# Side-chain swaps in a minibinder against a bacterial thioesterase

A tyrosine stands out at this site on a bacterial thioesterase, sharing a helix with two methionines beside a strand that carries an isoleucine and a leucine.

Target sequence: MLAKLPMAYLAGLRIATLTSELASVTIPYKYINKNPFNSIYFACLSMAAELSTGALCMMYVYRAHPAISMLVVHMEADFTKKAVGTITFTCQDGQLIQQAVETTKAAGQGVTVTATSIGTDERGEQVAIFRYTWSLKAKTGS

Starting minibinder, 81 residues: GEEYSVEDLVLWVLEVAAEEAENGAPISSFFAALKFAFFLASLVPDPKEAERLVARVERVLEEGRREGLTAAEMLERFRKS

The predicted pose of the binder on its target:
Amino acid sequence: MLAKLPMAYLAGLRIATLTSELASVTIPYKYINKNPFNSIYFACLSMAAELSTGALCMMYVYRAHPAISMLVVHMEADFTKKAVGTITFTCQDGQLIQQAVETTKAAGQGVTVTATSIGTDERGEQVAIFRYTWSLKAKTGS
Amino acid sequence: GEEYSVEDLVLWVLEVAAEEAENGAPISSFFAALKFAFFLASLVPDPKEAERLVARVERVLEEGRREGLTAAEMLERFRKS
């Protein structure tokens, strides 16, 4: 049933690469996600960028003991070039996120980490930079 | 670095949710995790692989609701599918 498909799927987002250091998410230029000026809506770019940072967070947060919650608490963006064609959002902050996970596990208190996602077009040129601040908090208990 | 699959993320999400259920979280939280797993599965680049992973998640959700499975039982169903 198409009614249950998430917006990210309809916009064509795909998780292209995932390693301990790097996550990338692609978003294609499609009629449904373009603006009247023939570029990708910034909200759609935002979804792809968030997912690239969130995928890296999930990789370190999930299976952590004690369990860790994660939540976006801030984002900012700079748009530097018109986004046409398929855009790849890459976050390379795996080590920074790993350190934040270890810190909240050790302290048992919430920490924040700001992860950067850079969107590049098919020519390799930067079109946008997003910074997502994630709040990570290890749950108290055993 | 080492490369991971979307299926690895799905498994990790469900494992965390099953652990939370053991610690008293309501079963509705595990079903929310299955919906999130469905979201992740839909983002696999290869369409045939996405369809297979989506089908596995959907089957576990349907069986869990129909049979009143625990979170642990649903996780095991996913692992064996």

Every structure and outcome here reflects a computed view of the interface, and none was measured in a laboratory.

Initially, binder Tyr4, in the N-terminal loop, lay against target Leu18. Binder helix 1 covered target Ile15, Leu18, Met59, Tyr62 and Arg63, while helix 2 met target Met58 and the region from Pro6 to Ile15. Each step modified the running best, and swaps were carried forward only where stated.

## 1. Leu40Met

The Leu40Met variant was compared with the starting design, and its predicted binding was far worse. Binder Leu40, in helix 2, had only grazed target Met58, yet methionine left no reliable pose. That slight contact did not explain the loss; leucine may have supported the binder's own fold.

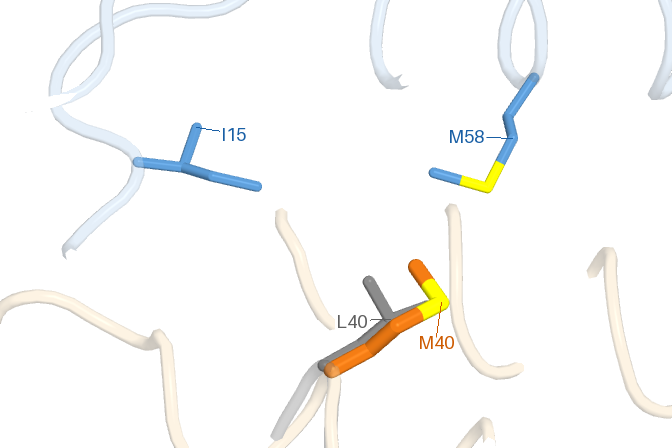
Leu40Met, with the old side chain in gray, the new one in orange, and target Ile15 and Met58 in blue. Throughout, dashed lines are the polar contacts of just the one model drawn; the text follows the consensus of the predictions, so the two can differ.

## 2. Leu40Ile and Leu43Val

Leu40Ile with Leu43Val sent predicted binding sharply down from the running best. Binder Leu43, also in helix 2, had packed against target Leu13 and Ile15 and formed a backbone hydrogen bond with Ile15. The variant could not be placed confidently. Both new residues are β-branched, which helices tend to disfavor, but neither swap was isolated.

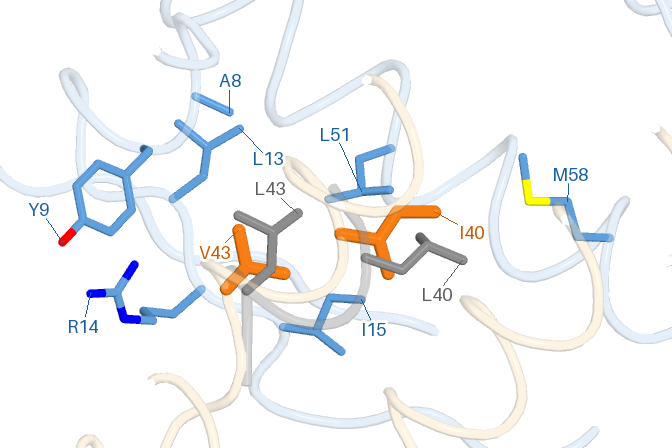
Leu40Ile and Leu43Val with target Ala8, Tyr9, Leu13, Ile15 and Met58.

## 3. Phe39Gly

Phe39Gly was predicted to make the binder bind the target better. The helix 2 phenylalanine had rested on target Pro6 and Ala8, whereas glycine merely brushed Leu5. Binder Phe36 gained packing against target Leu2 and Leu5, and binder Leu40 against Leu5, although binder Leu43 lost target Leu13. Removing the ring probably let neighboring side chains settle closer. Gly39 was carried forward.

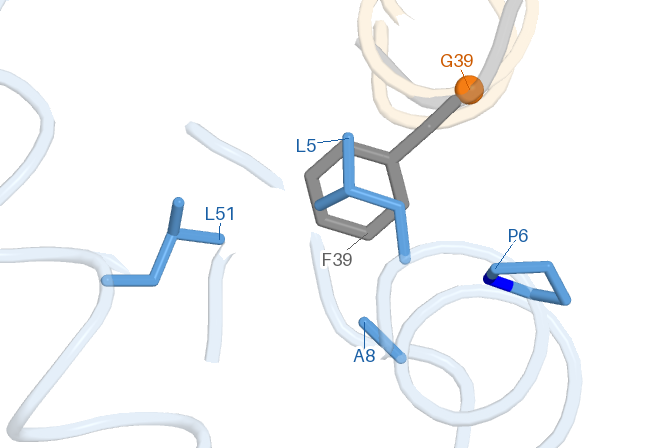
Phe39Gly with target Leu5, Pro6, Ala8 and Leu51.

## 4. Tyr4Glu

Set against the running best, Tyr4Glu was judged far worse in computed binding. Binder Tyr4 had packed against target Leu18, Thr19 and Met59, with a backbone hydrogen bond to Leu18 and another hydrogen bond to Arg63. Glutamate gave no dependable pose, presumably because a charged group suited this largely nonpolar patch poorly.

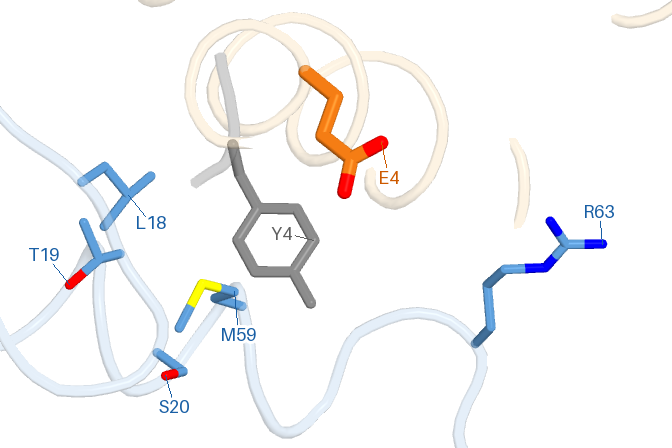
Tyr4Glu with target Leu18, Thr19, Ser20, Met59 and Arg63.

## 5. Tyr4Trp and Leu40Tyr

With Tyr4Trp and Leu40Tyr on the binder, expected binding fell far below the running best. The swaps enlarged residues that had contacted target Leu18 and Leu5, respectively, and the binder's placement became uncertain. Crowding at either position was plausible.

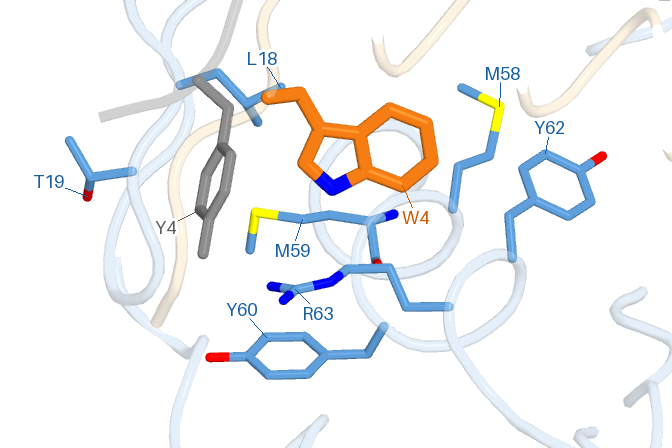
Tyr4Trp laid onto the earlier design's pose, with target Leu18, Thr19, Met59, Tyr62 and Arg63.

## 6. Tyr4Leu and Leu9Pro

Tyr4Leu with Leu9Pro was predicted to make binding much weaker. Binder Leu9, in helix 1, had bridged target Leu18, Met58 and Met59, and no convincing complex remained. Proline lacks the amide hydrogen needed within a helix, but loss of the ring at position 4 could also have contributed.

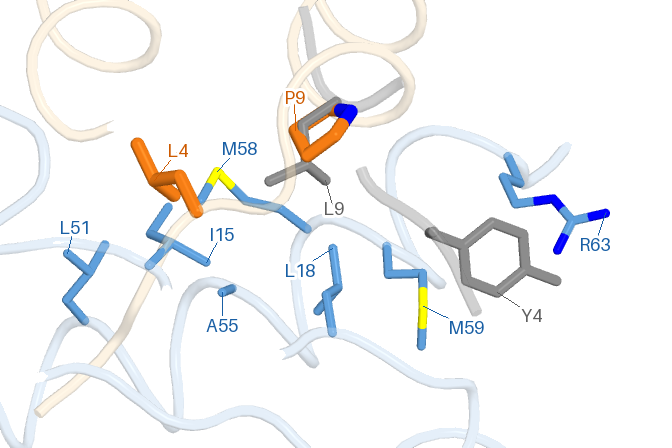
Tyr4Leu and Leu9Pro laid onto the earlier design's pose, with target Ile15, Leu18, Met58, Met59 and Arg63.

## 7. Glu3Gln and Val13Met

The variant carrying Glu3Gln and Val13Met was assessed against the running best, and its predicted binding was better. Binder loop residue 3 still skimmed target Leu18 and Thr19, and now Thr17. In helix 1, Met13 packed against target Tyr62 as valine had, and binder Trp12 gained packing on that ring. Binder Glu2 lost a backbone hydrogen bond to target Ser20. This step could not separate the swaps, and both were kept.

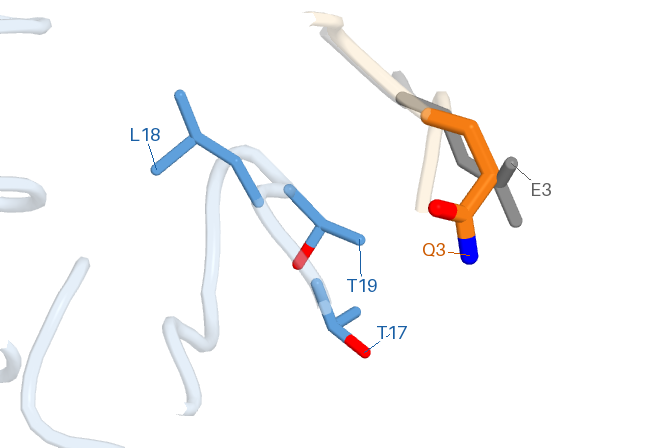
Glu3Gln with target Thr17, Leu18 and Thr19.

## 8. Tyr4Met and Ser5Tyr

Tyr4Met and Ser5Tyr together took modelled binding far below the running best. Binder Tyr4 had covered target Leu18, Thr19, Ser20 and Met59, while its loop neighbor Ser5 scarcely reached Leu18. No trustworthy pose emerged, perhaps owing to the lost ring, the added bulk beside it, or both.

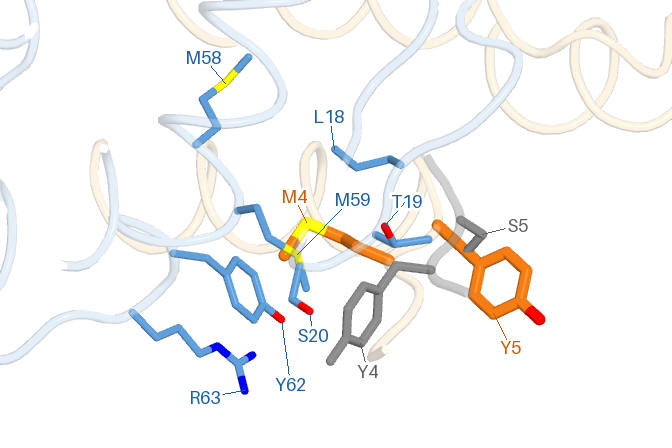
Tyr4Met and Ser5Tyr with target Leu18, Thr19, Ser20 and Met59.

## 9. Gln3Glu

Gln3Glu was predicted to leave binding about the same. Either binder residue made only glancing contact with target Thr17, Leu18 and Thr19. Because this reversal mattered so little, Val13Met was the likely source of the gain in step 7, perhaps through a better fit around target Tyr62. Gln3 stayed.

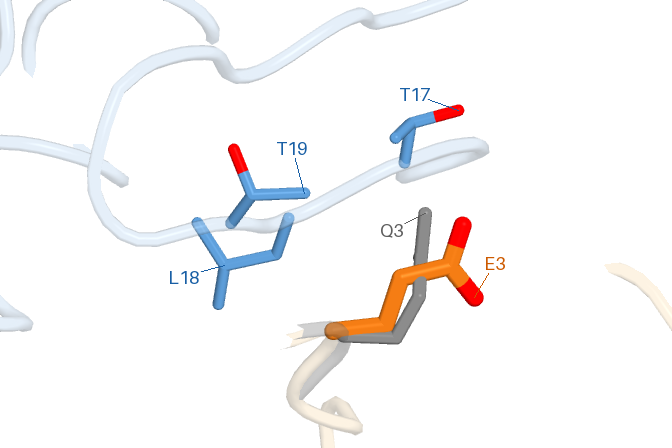
Gln3Glu with target Thr17, Leu18 and Thr19.

## 10. Trp12Glu and Ser42Ile

Compared with the running best, Trp12Glu with Ser42Ile was judged far worse in predicted binding. Binder Trp12 had spanned target Met59, Tyr62 and Arg63, and binder Ser42, in helix 2, had met target Tyr9. The variant had no well-defined pose. Losing the broad indole surface was a possible cause, though isoleucine could have shared the responsibility.

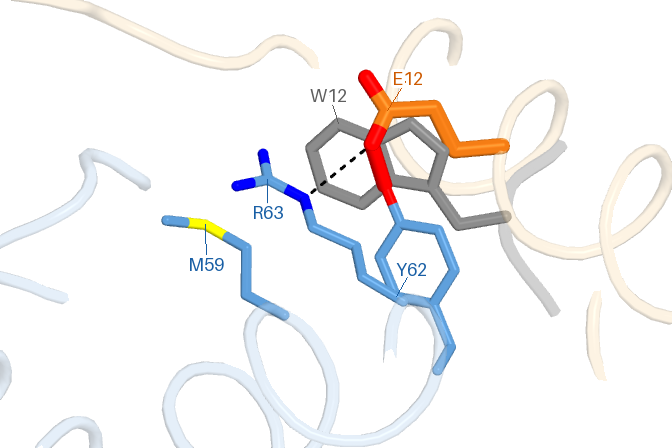
Trp12Glu with target Met59, Tyr62 and Arg63.

## 11. Tyr4Met

Tyr4Met alone brought computed binding steeply down from the running best. Tyrosine's contacts with target Leu18 through Ser20 and Met59 gave way to an uncertain placement, even without Ser5Tyr. Hydrophobicity was apparently insufficient here, suggesting a need for a flat, rigid ring.

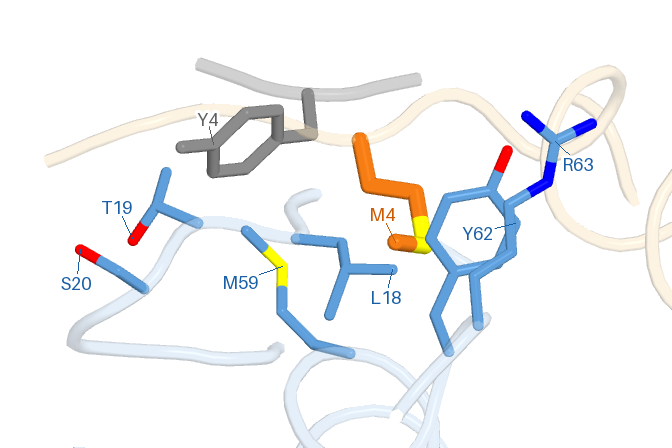
Tyr4Met with target Leu18, Thr19, Ser20, Met59, Tyr62 and Arg63.

## 12. Glu2Arg

Glu2Arg was expected to make the binder bind far worse. Binder Glu2, in the loop, had only lightly touched target Leu18, Thr19 and Ser20, so its contacts did not explain the absence of a reliable pose. Charge reversal may have disturbed the loop.

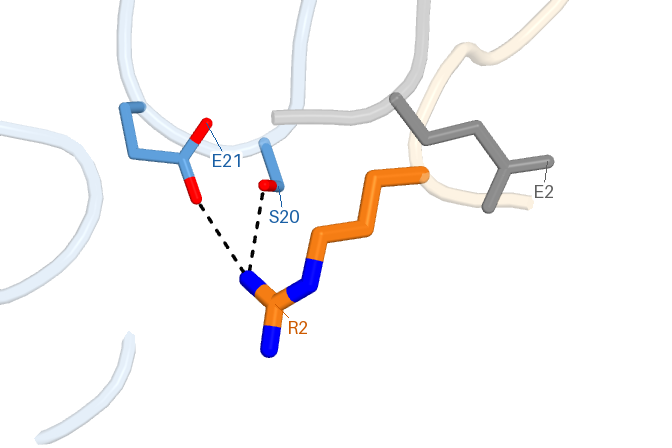
Glu2Arg with target Ser20 and Glu21.

## 13. Gly1Gln

The Gly1Gln variant was weighed against the running best, and its predicted binding was roughly equivalent. Glycine had brushed target Thr19, Ser20 and Glu21, while glutamine packed against Thr19. Added contact at a probably mobile chain end seemed to offer little, and Gly1 remained.

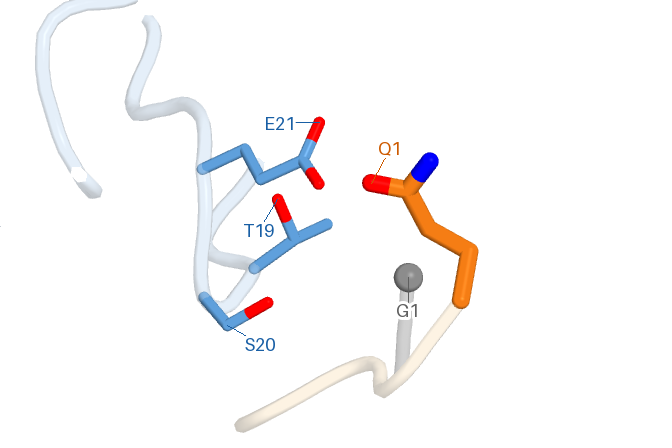
Gly1Gln with target Thr19, Ser20 and Glu21.

## 14. Tyr4Phe and Trp12Ala

With Tyr4Phe and Trp12Ala, predicted binding was down from the running best. Binder Phe4 preserved tyrosine's packing and backbone hydrogen bond, and also packed against target Arg63. Binder Ala12 kept target Tyr62 but lost Met59 and Arg63, while binder Glu2 regained its backbone bond to target Ser20. The contacts pointed toward position 12 without isolating it.

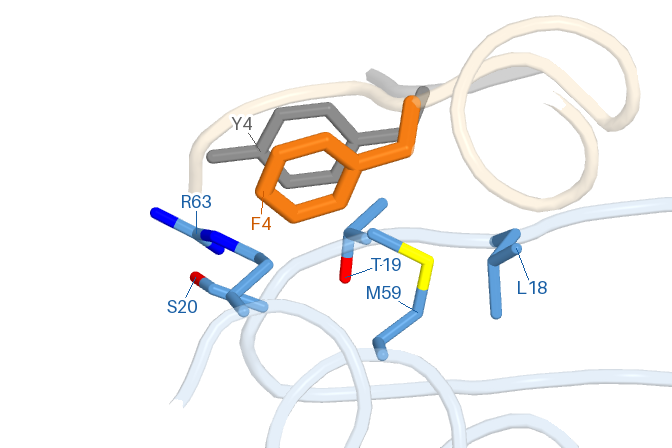
Tyr4Phe with target Leu18, Thr19, Ser20, Met59 and Arg63.

## 15. Trp12Val

Trp12Val was modelled as making binding far worse. Valine still reached target Tyr62 and Arg63 but missed Met59, and the return of the backbone bond between binder Glu2 and target Ser20 did not compensate. Covering this stretch of target helix probably required tryptophan's breadth.

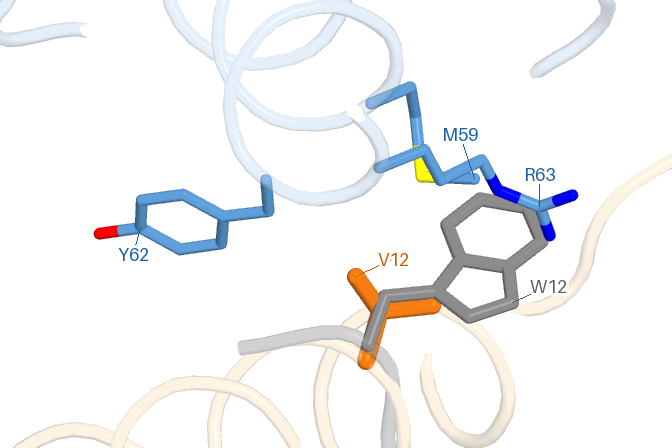
Trp12Val with target Met59, Tyr62 and Arg63.

## 16. Leu9Tyr

Against the running best, the computed binding of Leu9Tyr was judged far worse. Binder Leu9 had nestled among target Leu18, Met58 and Met59, whereas tyrosine yielded no credible pose. Its longer, polar-tipped side chain probably fitted this nonpolar space badly.

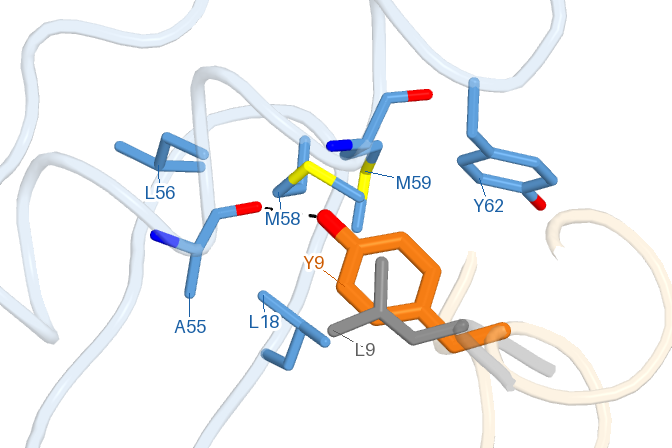
Leu9Tyr with target Leu18, Ala55, Met58 and Met59.

## 17. Val6Met

Val6Met put expected binding far below the running best. Binder Val6, early in helix 1, had sat against target Ile15, and with methionine the complex could not be modelled confidently. There may have been room only for a compact side chain.

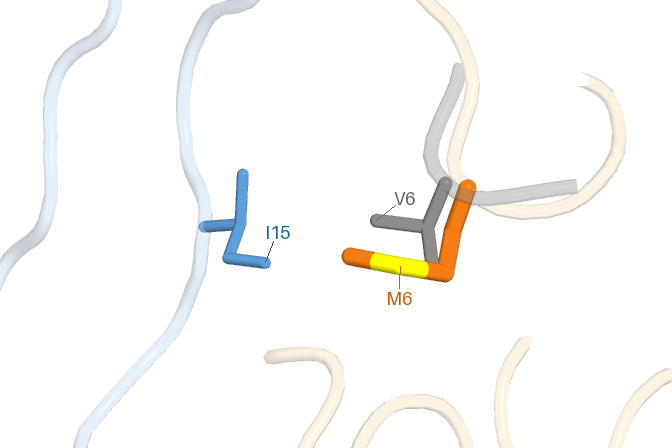
Val6Met laid onto the earlier design's pose, with target Ile15.

## 18. Trp12Ala

Trp12Ala alone was predicted to make the binder bind far worse. Alanine retained target Tyr62 but lost Met59 and Arg63, and binder Glu2 again bonded to the backbone of target Ser20. This supported a need for bulk at position 12. The milder loss in step 14 suggested that Phe4 had partly compensated, although Tyr4Phe was never examined alone.

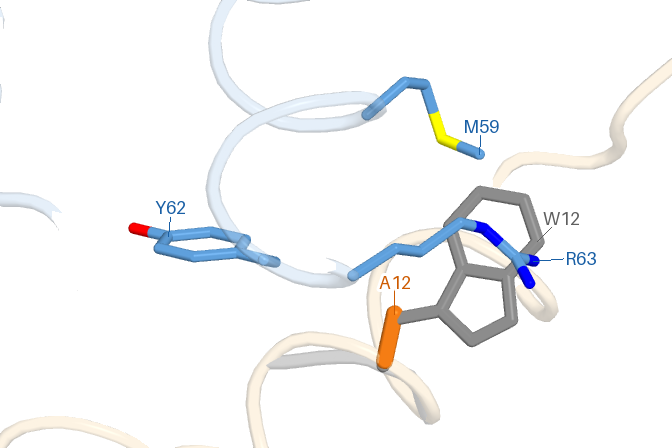
Trp12Ala with target Met59, Tyr62 and Arg63.

## 19. Val16Asn

The Val16Asn variant was compared with the running best, and its predicted binding was better. In helix 1, asparagine preserved valine's packing against target Tyr62 and added a hydrogen bond to that residue's backbone. This bond, impossible for a valine side chain, probably outweighed the loss of packing between binder Trp12 and target Tyr62. Asn16 was kept.

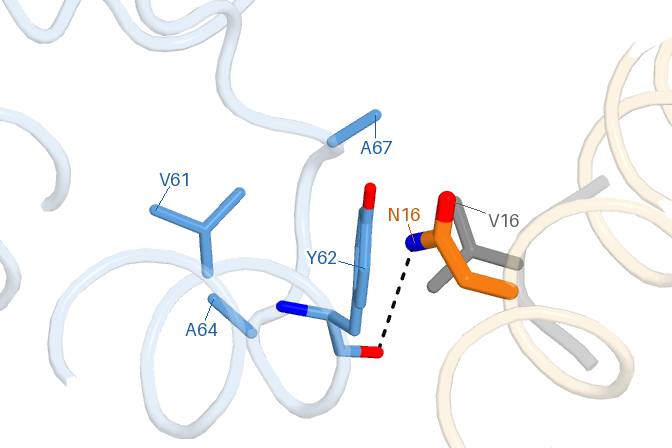
Val16Asn with target Val61, Tyr62, Ala64 and Ala67.

## The overall best and the target's preferences

The best design combined Glu3Gln, Val13Met, Val16Asn and Phe39Gly. It had a confidently modelled interface and was predicted to bind far better than the start.

Final sequence: GEQYSVEDLVLWMLENAAEEAENGAPISSFFAALKFAFGLASLVPDPKEAERLVARVERVLEEGRREGLTAAEMLERFRKS

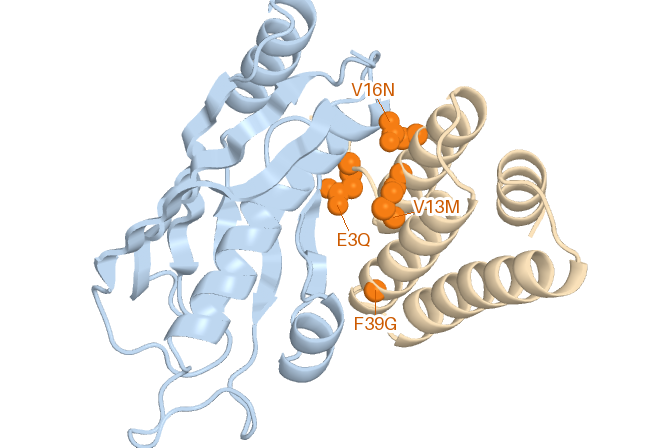
The final complex, with the target in pale blue, the binder in pale orange, and side chains that differ from the start as orange spheres.

Along the target strand, the predictions favored backbone hydrogen bonds from binder Tyr4 and Leu43 to target Leu18 and Ile15, respectively. They preferred tyrosine at binder position 4, with phenylalanine a possible alternative, compact valine at 6, and leucine at 9 between the strand and the target methionines.

Around target Met59, Tyr62 and Arg63, they favored a broad tryptophan at binder position 12, methionine at 13, and a hydrogen-bonding asparagine at 16. In helix 2, glycine at 39 appeared to let binder Phe36 and Leu40 reach target Leu5.

The predictions argued against glutamate or methionine at binder position 4, small residues at 12, methionine at 6 or 40, tyrosine at 9, phenylalanine at 39 and arginine at 2. The swaps examined at positions 1 and 3 made little difference.